Changes to a minibinder against a YciI family protein

The target was a YciI family protein from the Telluria group.

Target sequence: MQYMLLIYADENMWDAMPADERARVSDGFTEVTKKMAAAGILKGGAQLQRARTAATVRVRQGRHKIVDGPFAETKEHLGGYYLIDVPSLEEATQWAAQLPAAAMGSVEVRGLTERQSETIVNE

Starting binder sequence: SEELRRALAQAEKNFRQAMKNLKEKVETLDMKSPEDRKKLQSIKRHVRRTFYEFMRLYGLAKAEQ

Computed backbone of the complex, before any changes:
């Protein structure tokens, strides 16, 4: 089953971090990414640009509106993600717990839905 | 100040040791176990606490310069 690991971090704290410590944190992410790949479960992942570079698009009463910035204003912003294929939520959270963001920020673990047509189609 | 530099060095050591302990425990803890999940949350809180203290002292030391 596929799970998204959504990585949230305080961008101000990240930017203020000493360069050598930031490098160690980055190495921690790289180490876990390599383990996921070696285990054959890594399906995707990316680091995102800073939240302030985002655009939010809304449609209200038939009007398109593009608003600069992220959808939510929070202390921790979405900074990256992994897509992994593991048997259970417990296994997905085991992988998430290894990421540096699990302690210094947050990792949200959420399973992907199956499409309804794929579930209903009988052989 | 020398006192601040010493405190910062200790705070950095505390944070690194907390991260090392987390890394070691995560490899052995079972996320299916409610007891192990509680233990992991306690370890995470300690990492977060030491991280913010380190960053606080780092900011103070930088401002002195």
């Amino acid at each position: 089953m596929q799970y998204m690991l959504l990585i949230y971090a305080d961008e101000n704290m990240w930017d203020a971090m000493p360069a050598d410590e930031r490098a160690r944190v980055s190495d921690g992410f790289t180490e876990v990414t390599k383990k996921m790949a070696a285990a054959g479960i890594l399906k995707g992942g990316a680091q995102l640009q800073r939240a302030r570079t985002a655009a939010t698009v809304r449609v209200r009463q038939g009007r398109h509106k593009i608003v600069d910035g992220p959808f939510a204003e929070t202390k921790e912003h979405l900074g990256g993600y992994y897509l992994i294929d593991v048997p259970s939520l417990e296994e997905a959270t085991q992988w998430a717990a290894q990421l540096p963001a699990a302690a210094m920020g947050s990792v949200e673990v959420r399973g992907l839905t199956e499409r309804q047509s794929e579930t209903i189609v009988n052989e | 100040s020398e006192e601040l530099r010493r405190a910062l060095a200790q705070a950095e050591k505390n944070f690194r040791q907390a991260m090392k302990n987390l890394k070691e425990k995560v490899e052995t803890l079972d996320m299916k176990s409610p007891e192990d999940r509680k233990k992991l949350q306690s370890i995470k809180r300690h990492v977060r606490r030491t991280f913010y203290e380190f960053m606080r002292l780092y900011g103070l030391a930088k401002a002195e310069q």

Every structure and outcome here reflects a computed prediction of the interface rather than a laboratory measurement.

1. M19R was predicted to weaken binding, so the starting design stayed as the parent, the best design so far. M19, in the binder's first helix, had rested against target M104, and with arginine there the binder could not be placed reliably. A charged group was probably a poor substitute in a contact between nonpolar side chains.

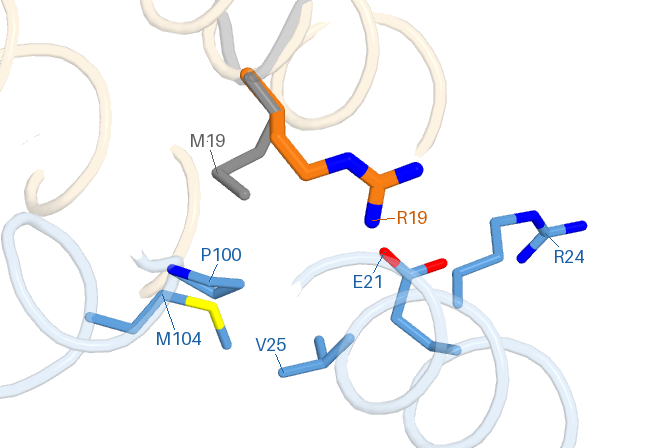
M19R laid onto the parent's pose, with the old side chain gray, the new one orange, and target residues including R24, V25 and M104 blue. Dashes in these pictures mark polar contacts in a single prediction; the text counts only contacts that most of the models share.

2. With E27D/L29G/M31R, predicted affinity fell sharply. In the parent, binder E27 formed a salt bridge with target K35. In the loop that followed, L29 and M31 made backbone hydrogen bonds to target Q94, and M31 lay against target T93 and Q94. The variant's pose was uncertain. A shorter acid, a more flexible loop or a charge in place of methionine could each have contributed.

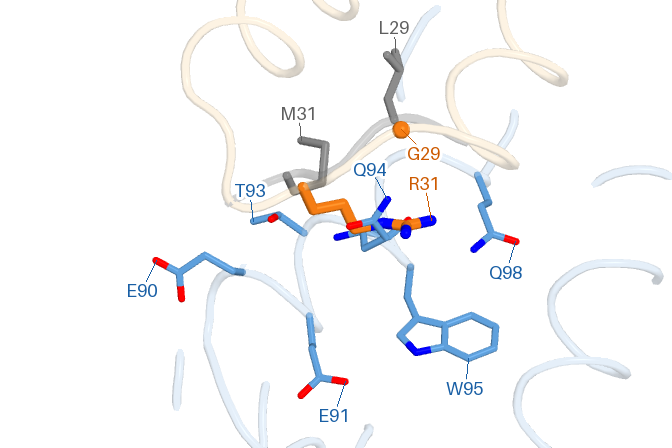
M31R and L29G overlaid on the parent's pose, near target E90, T93, Q94 and Q98.

3. D30N left predicted affinity about where it was and was not kept. This binder loop residue only grazed target Q94, whether as aspartate or as asparagine, so its charge seemed to matter little to the interface.

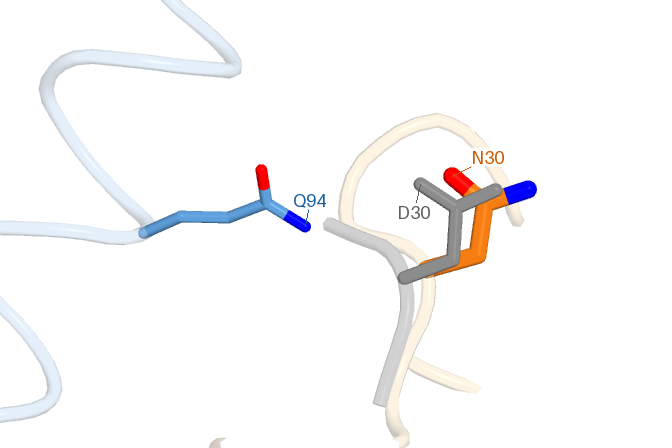
D30N beside target Q94.

4. The calculation strongly disfavored Y52F. Y52, in the binder's second helix, had leaned on target M13, and the variant gave no dependable pose. Phenylalanine retained the ring and lacked only the hydroxyl, for which no hydrogen bond to the target had been seen, so the contacts did not explain a loss this large.

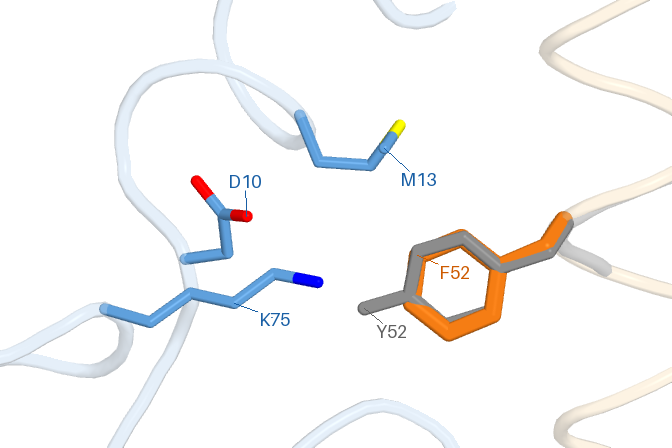
Y52F laid onto the parent's pose, with target D10, M13 and K75.

5. Predicted affinity was much lower for F15V/V26K. Binder F15 had lain across target E21 and M104, while V26, farther along the first helix, sat against target A97 and Q98. The variant could not be positioned with confidence. Shrinking the aromatic side chain may have left a gap, and lysine may have been too long and polar for the valine's site, but the effects could not be separated.

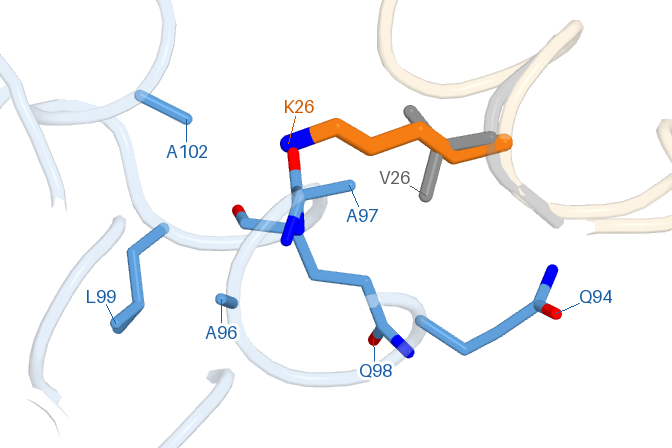
V26K superimposed on the parent's pose, among target Q94, A97, Q98 and L99.

6. Y52K was predicted to be harmless, though no improvement, and the parent was retained. The tyrosine's contact with target M13 disappeared, and lysine found no lasting partner on the target. That packing therefore looked dispensable, and the result for Y52F could not be put down to a simple need for the tyrosine hydroxyl.

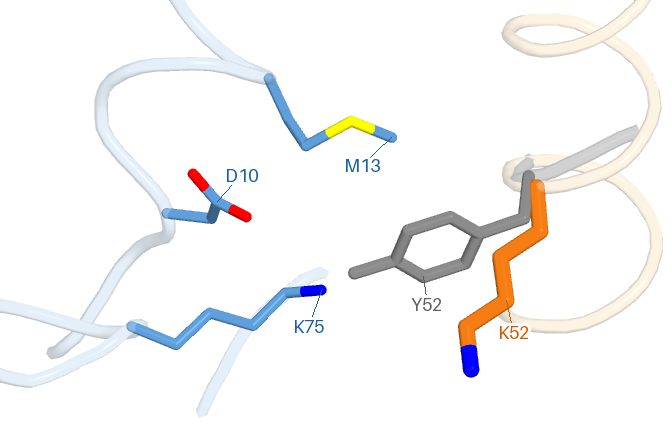
Y52K with target D10, M13 and K75.

7. M31W made little difference to predicted affinity and was not carried forward. Methionine had touched target T93 and Q94, whereas tryptophan lay against Q94 and A97. The backbone hydrogen bonds from binder positions 29 and 31 to target Q94 were lost, as was the contact of binder K32 with target E90. The broad ring may have repaid in packing roughly what the loop gave up.

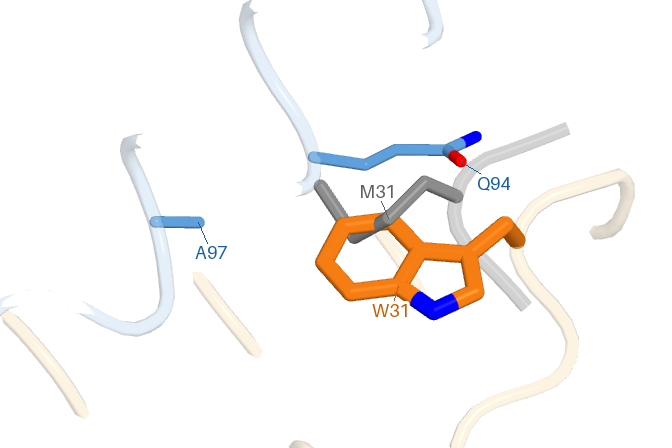
M31W near target Q94 and A97, with the parent laid onto the variant's pose.

8. The calculation neither favored nor disfavored D30N/M31L, leaving the parent in place. Binder N30 brushed target Q94 just as aspartate had. L31 preserved the packing against target T93 and Q94 but not the backbone hydrogen bond to Q94. Together with the tryptophan variant, this suggested that position 31 accepted hydrophobic side chains of quite different shapes.

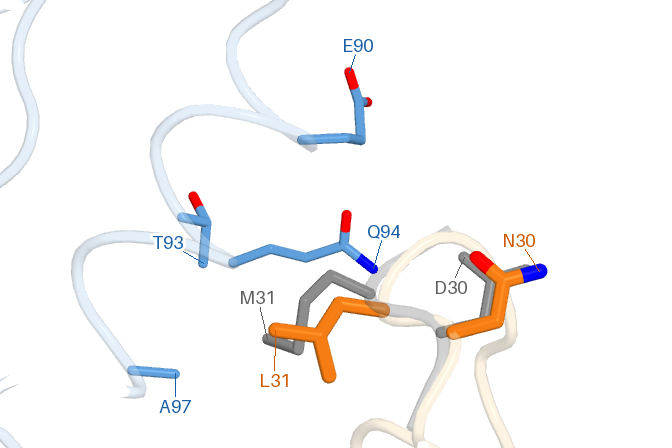
M31L and D30N alongside target E90, T93, Q94 and A97.

9. For F15Y, predicted affinity was essentially unchanged, and phenylalanine stayed. Tyrosine kept the contact with target E21 and added a hydrogen bond to it, but no longer touched target M104. Nearby, binder R16 lost its salt bridge to target D20 and settled against target R24, while binder E12 was no longer close to target E21. These gains and losses apparently cancelled.

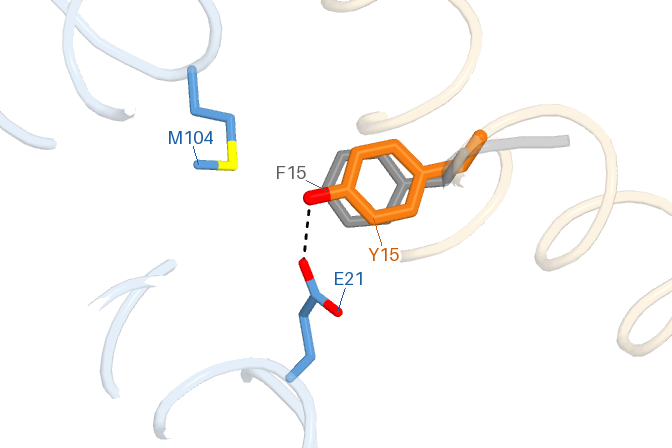
F15Y with target E21 and M104.

10. E27K/Y52G was predicted to weaken binding greatly. The parent had paired binder E27 with target K35 and binder Y52 with target M13, but the variant had no trustworthy pose to compare. Lysine at 27 could have turned an attraction into a repulsion, and glycine at 52 could have destabilized the second helix. Either or both may have been responsible.

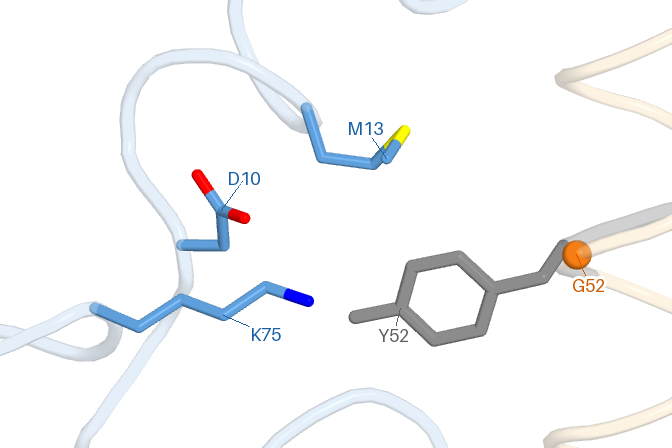
Y52G overlaid on the parent's pose, near target D10, M13 and K75.

11. Predicted affinity fell with R48Q/Y58F. Binder R48 had made a salt bridge to target E76 and a hydrogen bond to the backbone of target G105, and binder Y58 had covered target P18. The new contacts were too uncertain to read. Neutral glutamine could not sustain a salt bridge, which offered one explanation, although removal of the Y58 hydroxyl might also have mattered.

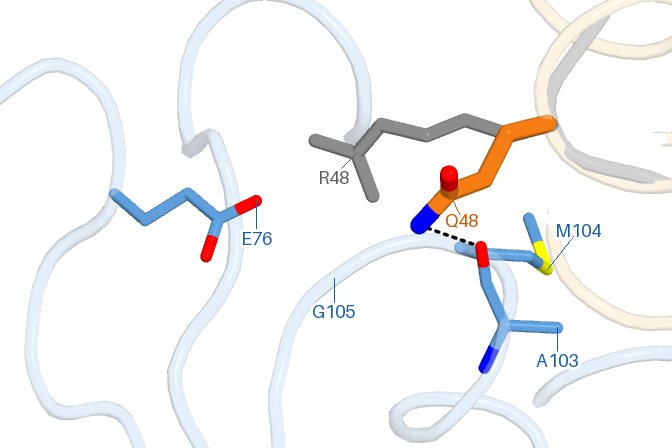
R48Q near target E76, A103, M104 and G105.

12. E12R raised predicted affinity, and this variant became the parent. Binder E12 had sat close to target D20 and E21, placing an acid beside an acidic patch. Arginine formed salt bridges with both and also packed against E21. Because this change was made alone, the gain belonged to it, most likely through the replacement of repulsion by attraction.

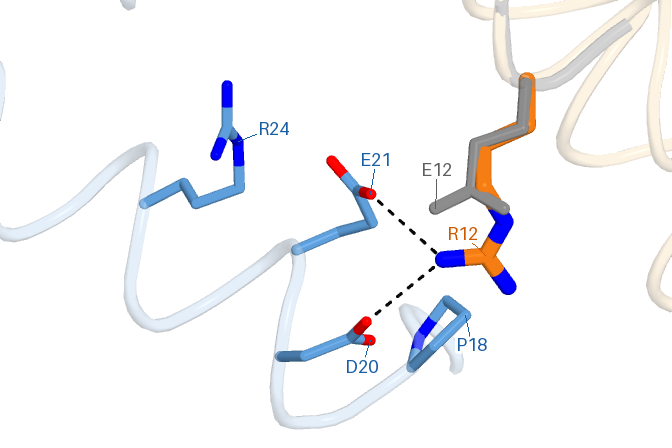
E12R with target P18, D20, E21 and R24.

13. R16Y/K44L was about neutral in the calculation relative to the new parent, and was set aside. Binder R16 had formed salt bridges with target D20 and E21 while lying against the like-charged target R24. Tyrosine instead packed against and hydrogen-bonded to E21 and R24. Binder L44 touched target A102 and A103, as lysine had, and binder M19 lost contact with target M104. The new hydrogen bonds and the relief of repulsion may have offset the losses.

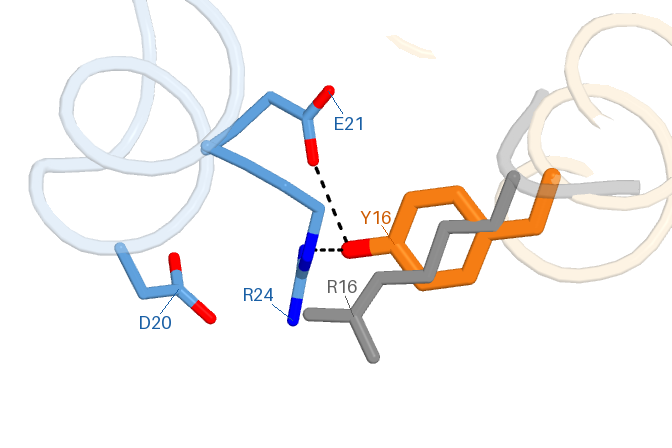
R16Y beside target D20, E21 and R24.

14. E27D/R48I lowered predicted affinity by a wide margin. In the parent, binder E27 paired with target K35, and binder R48 reached target E76 and the backbone of target M104 and G105. No reliable arrangement emerged for the variant. An isoleucine side chain could make none of arginine's polar contacts, and aspartate may have fallen short of K35. Both replacements of R48 had accompanied losses, but each came with another change.

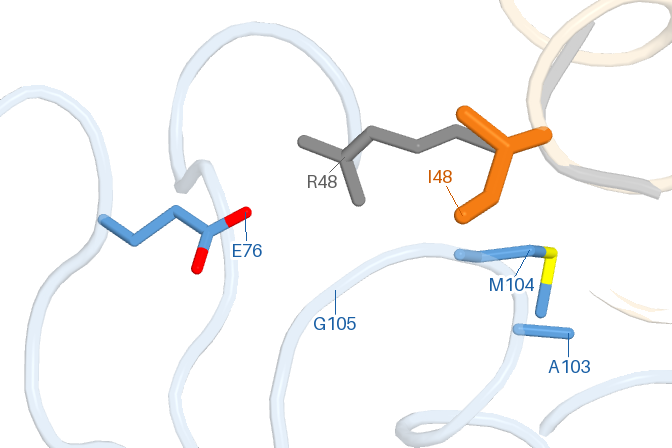
R48I among target E76, A103, M104 and G105.

15. V47M/Y58L was predicted to be very harmful. In the binder's second helix, V47 had fitted against target A103 and Y58 against target P18, whereas the variant's placement was in doubt. Methionine might have crowded a close approach to the alanine, and leucine lacked the flat aromatic face that often suits a proline ring. Neither change was tested alone.

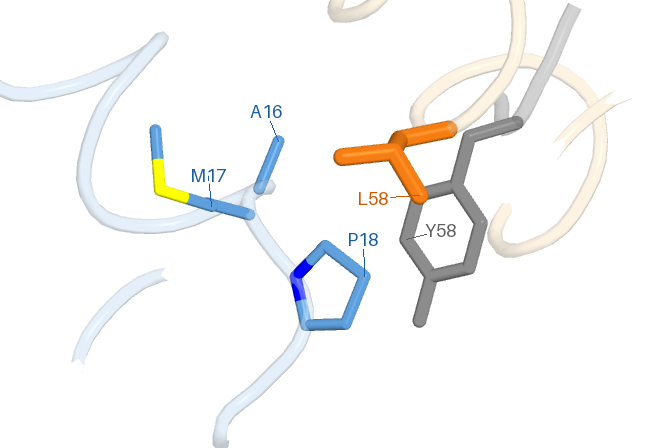
Y58L with target A16, M17 and P18.

16. With L22Q/K44L, predicted affinity rose substantially, and both changes passed into the parent. Binder L22 had made only glancing contact with target A103, but glutamine hydrogen-bonded to the backbone of target A97 and L99. Binder L44 kept lysine's packing against target A102 and A103, and binder E27 gained a backbone hydrogen bond to target Q94 and a contact with Q98. An amide satisfying exposed backbone groups was a plausible source of the gain, especially as K44L had appeared in a neutral variant. Still, leucine suited the nonpolar alanines, and neither change was isolated.

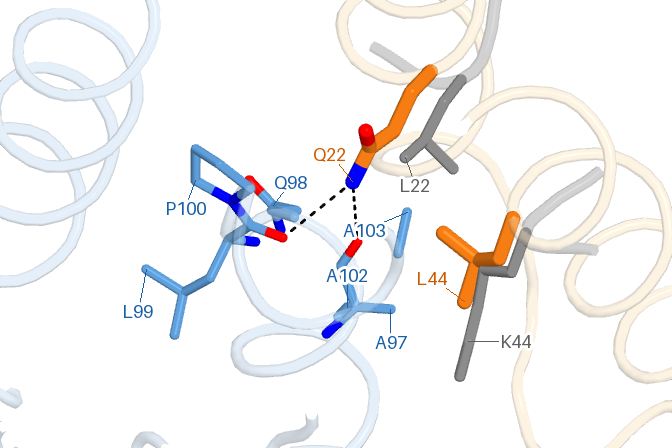
L22Q and K44L near target A97, L99, A102 and A103.

17. The calculation favored K23A/E27A/Q41L, and all three changes were kept. The salt bridges from binder K23 to target E31 and from binder E27 to target K35 were gone. Binder A23 touched target Q98, A27 retained the backbone hydrogen bond to target Q94, and position 41 had no persistent target contact before or after. Elsewhere, binder M19, V26 and L44 gained packing against target R24, Q94 and A97, respectively. Binder R12 and R16 lost their bridges to target D20, and R12 its packing against target E21. Small, helix-favoring alanines may have let the binder seat more snugly, although an indirect effect of L41 could not be excluded.

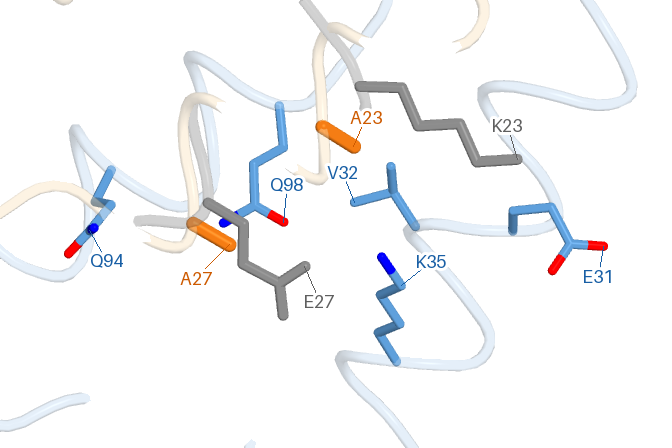
E27A and K23A with target E31, K35, Q94 and Q98.

The best design overall carried E12R/L22Q/K23A/E27A/Q41L/K44L. Its interface was modelled with confidence, and its predicted affinity was much higher than that of the starting binder.

Final binder sequence: SEELRRALAQARKNFRQAMKNQAEKVATLDMKSPEDRKKLLSILRHVRRTFYEFMRLYGLAKAEQ

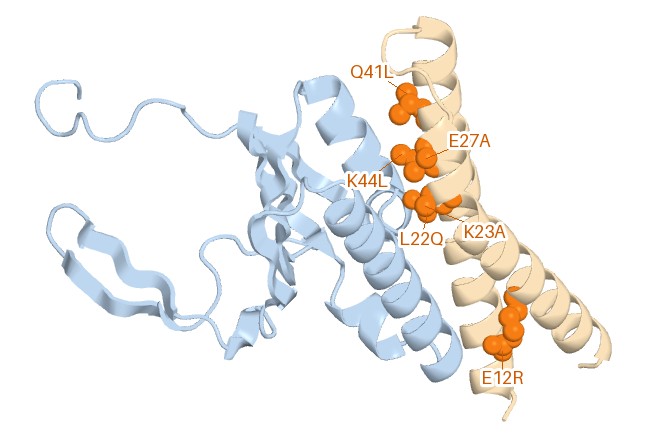
The whole final complex, with the target pale blue, the binder pale orange, and side chains that differ from the start shown as orange spheres.

Along the binder's first helix, the predictions favored arginine over an acid at position 12, facing the acidic patch at target D20 and E21. This was the only gain traced to a single change. They also favored glutamine at 22, bonding to the target backbone at A97 and L99, together with leucine at 44 against the neighboring target alanines. Alanines at binder positions 23 and 27 were favored in company with L41, so the original salt bridges there were not essential.

Much of the remaining interface rested on nonpolar and aromatic side chains. Binder F15 and F51 met target M104, F51 and M55 covered target M13 and M17, and F54 and Y58 lay against target P18. Binder M19 reached target R24 and V25, while the compact V26 and V47 sat against target A97 and A103, respectively. The binder's backbone around the end of the first helix hydrogen-bonded to target Q94, and binder R48 bonded to the backbone of target A103. There was room for tyrosine at binder position 15, asparagine at 30, and leucine or tryptophan at 31.

The predictions argued directly against arginine at binder position 19 and phenylalanine at 52, even though lysine at 52 was tolerated. Less certainly, because the changes came in combination, they argued against shrinking F15, charging V26 or M31, lengthening V47, replacing R48 or Y58, putting aspartate or lysine at 27, and introducing glycine at 29 or 52.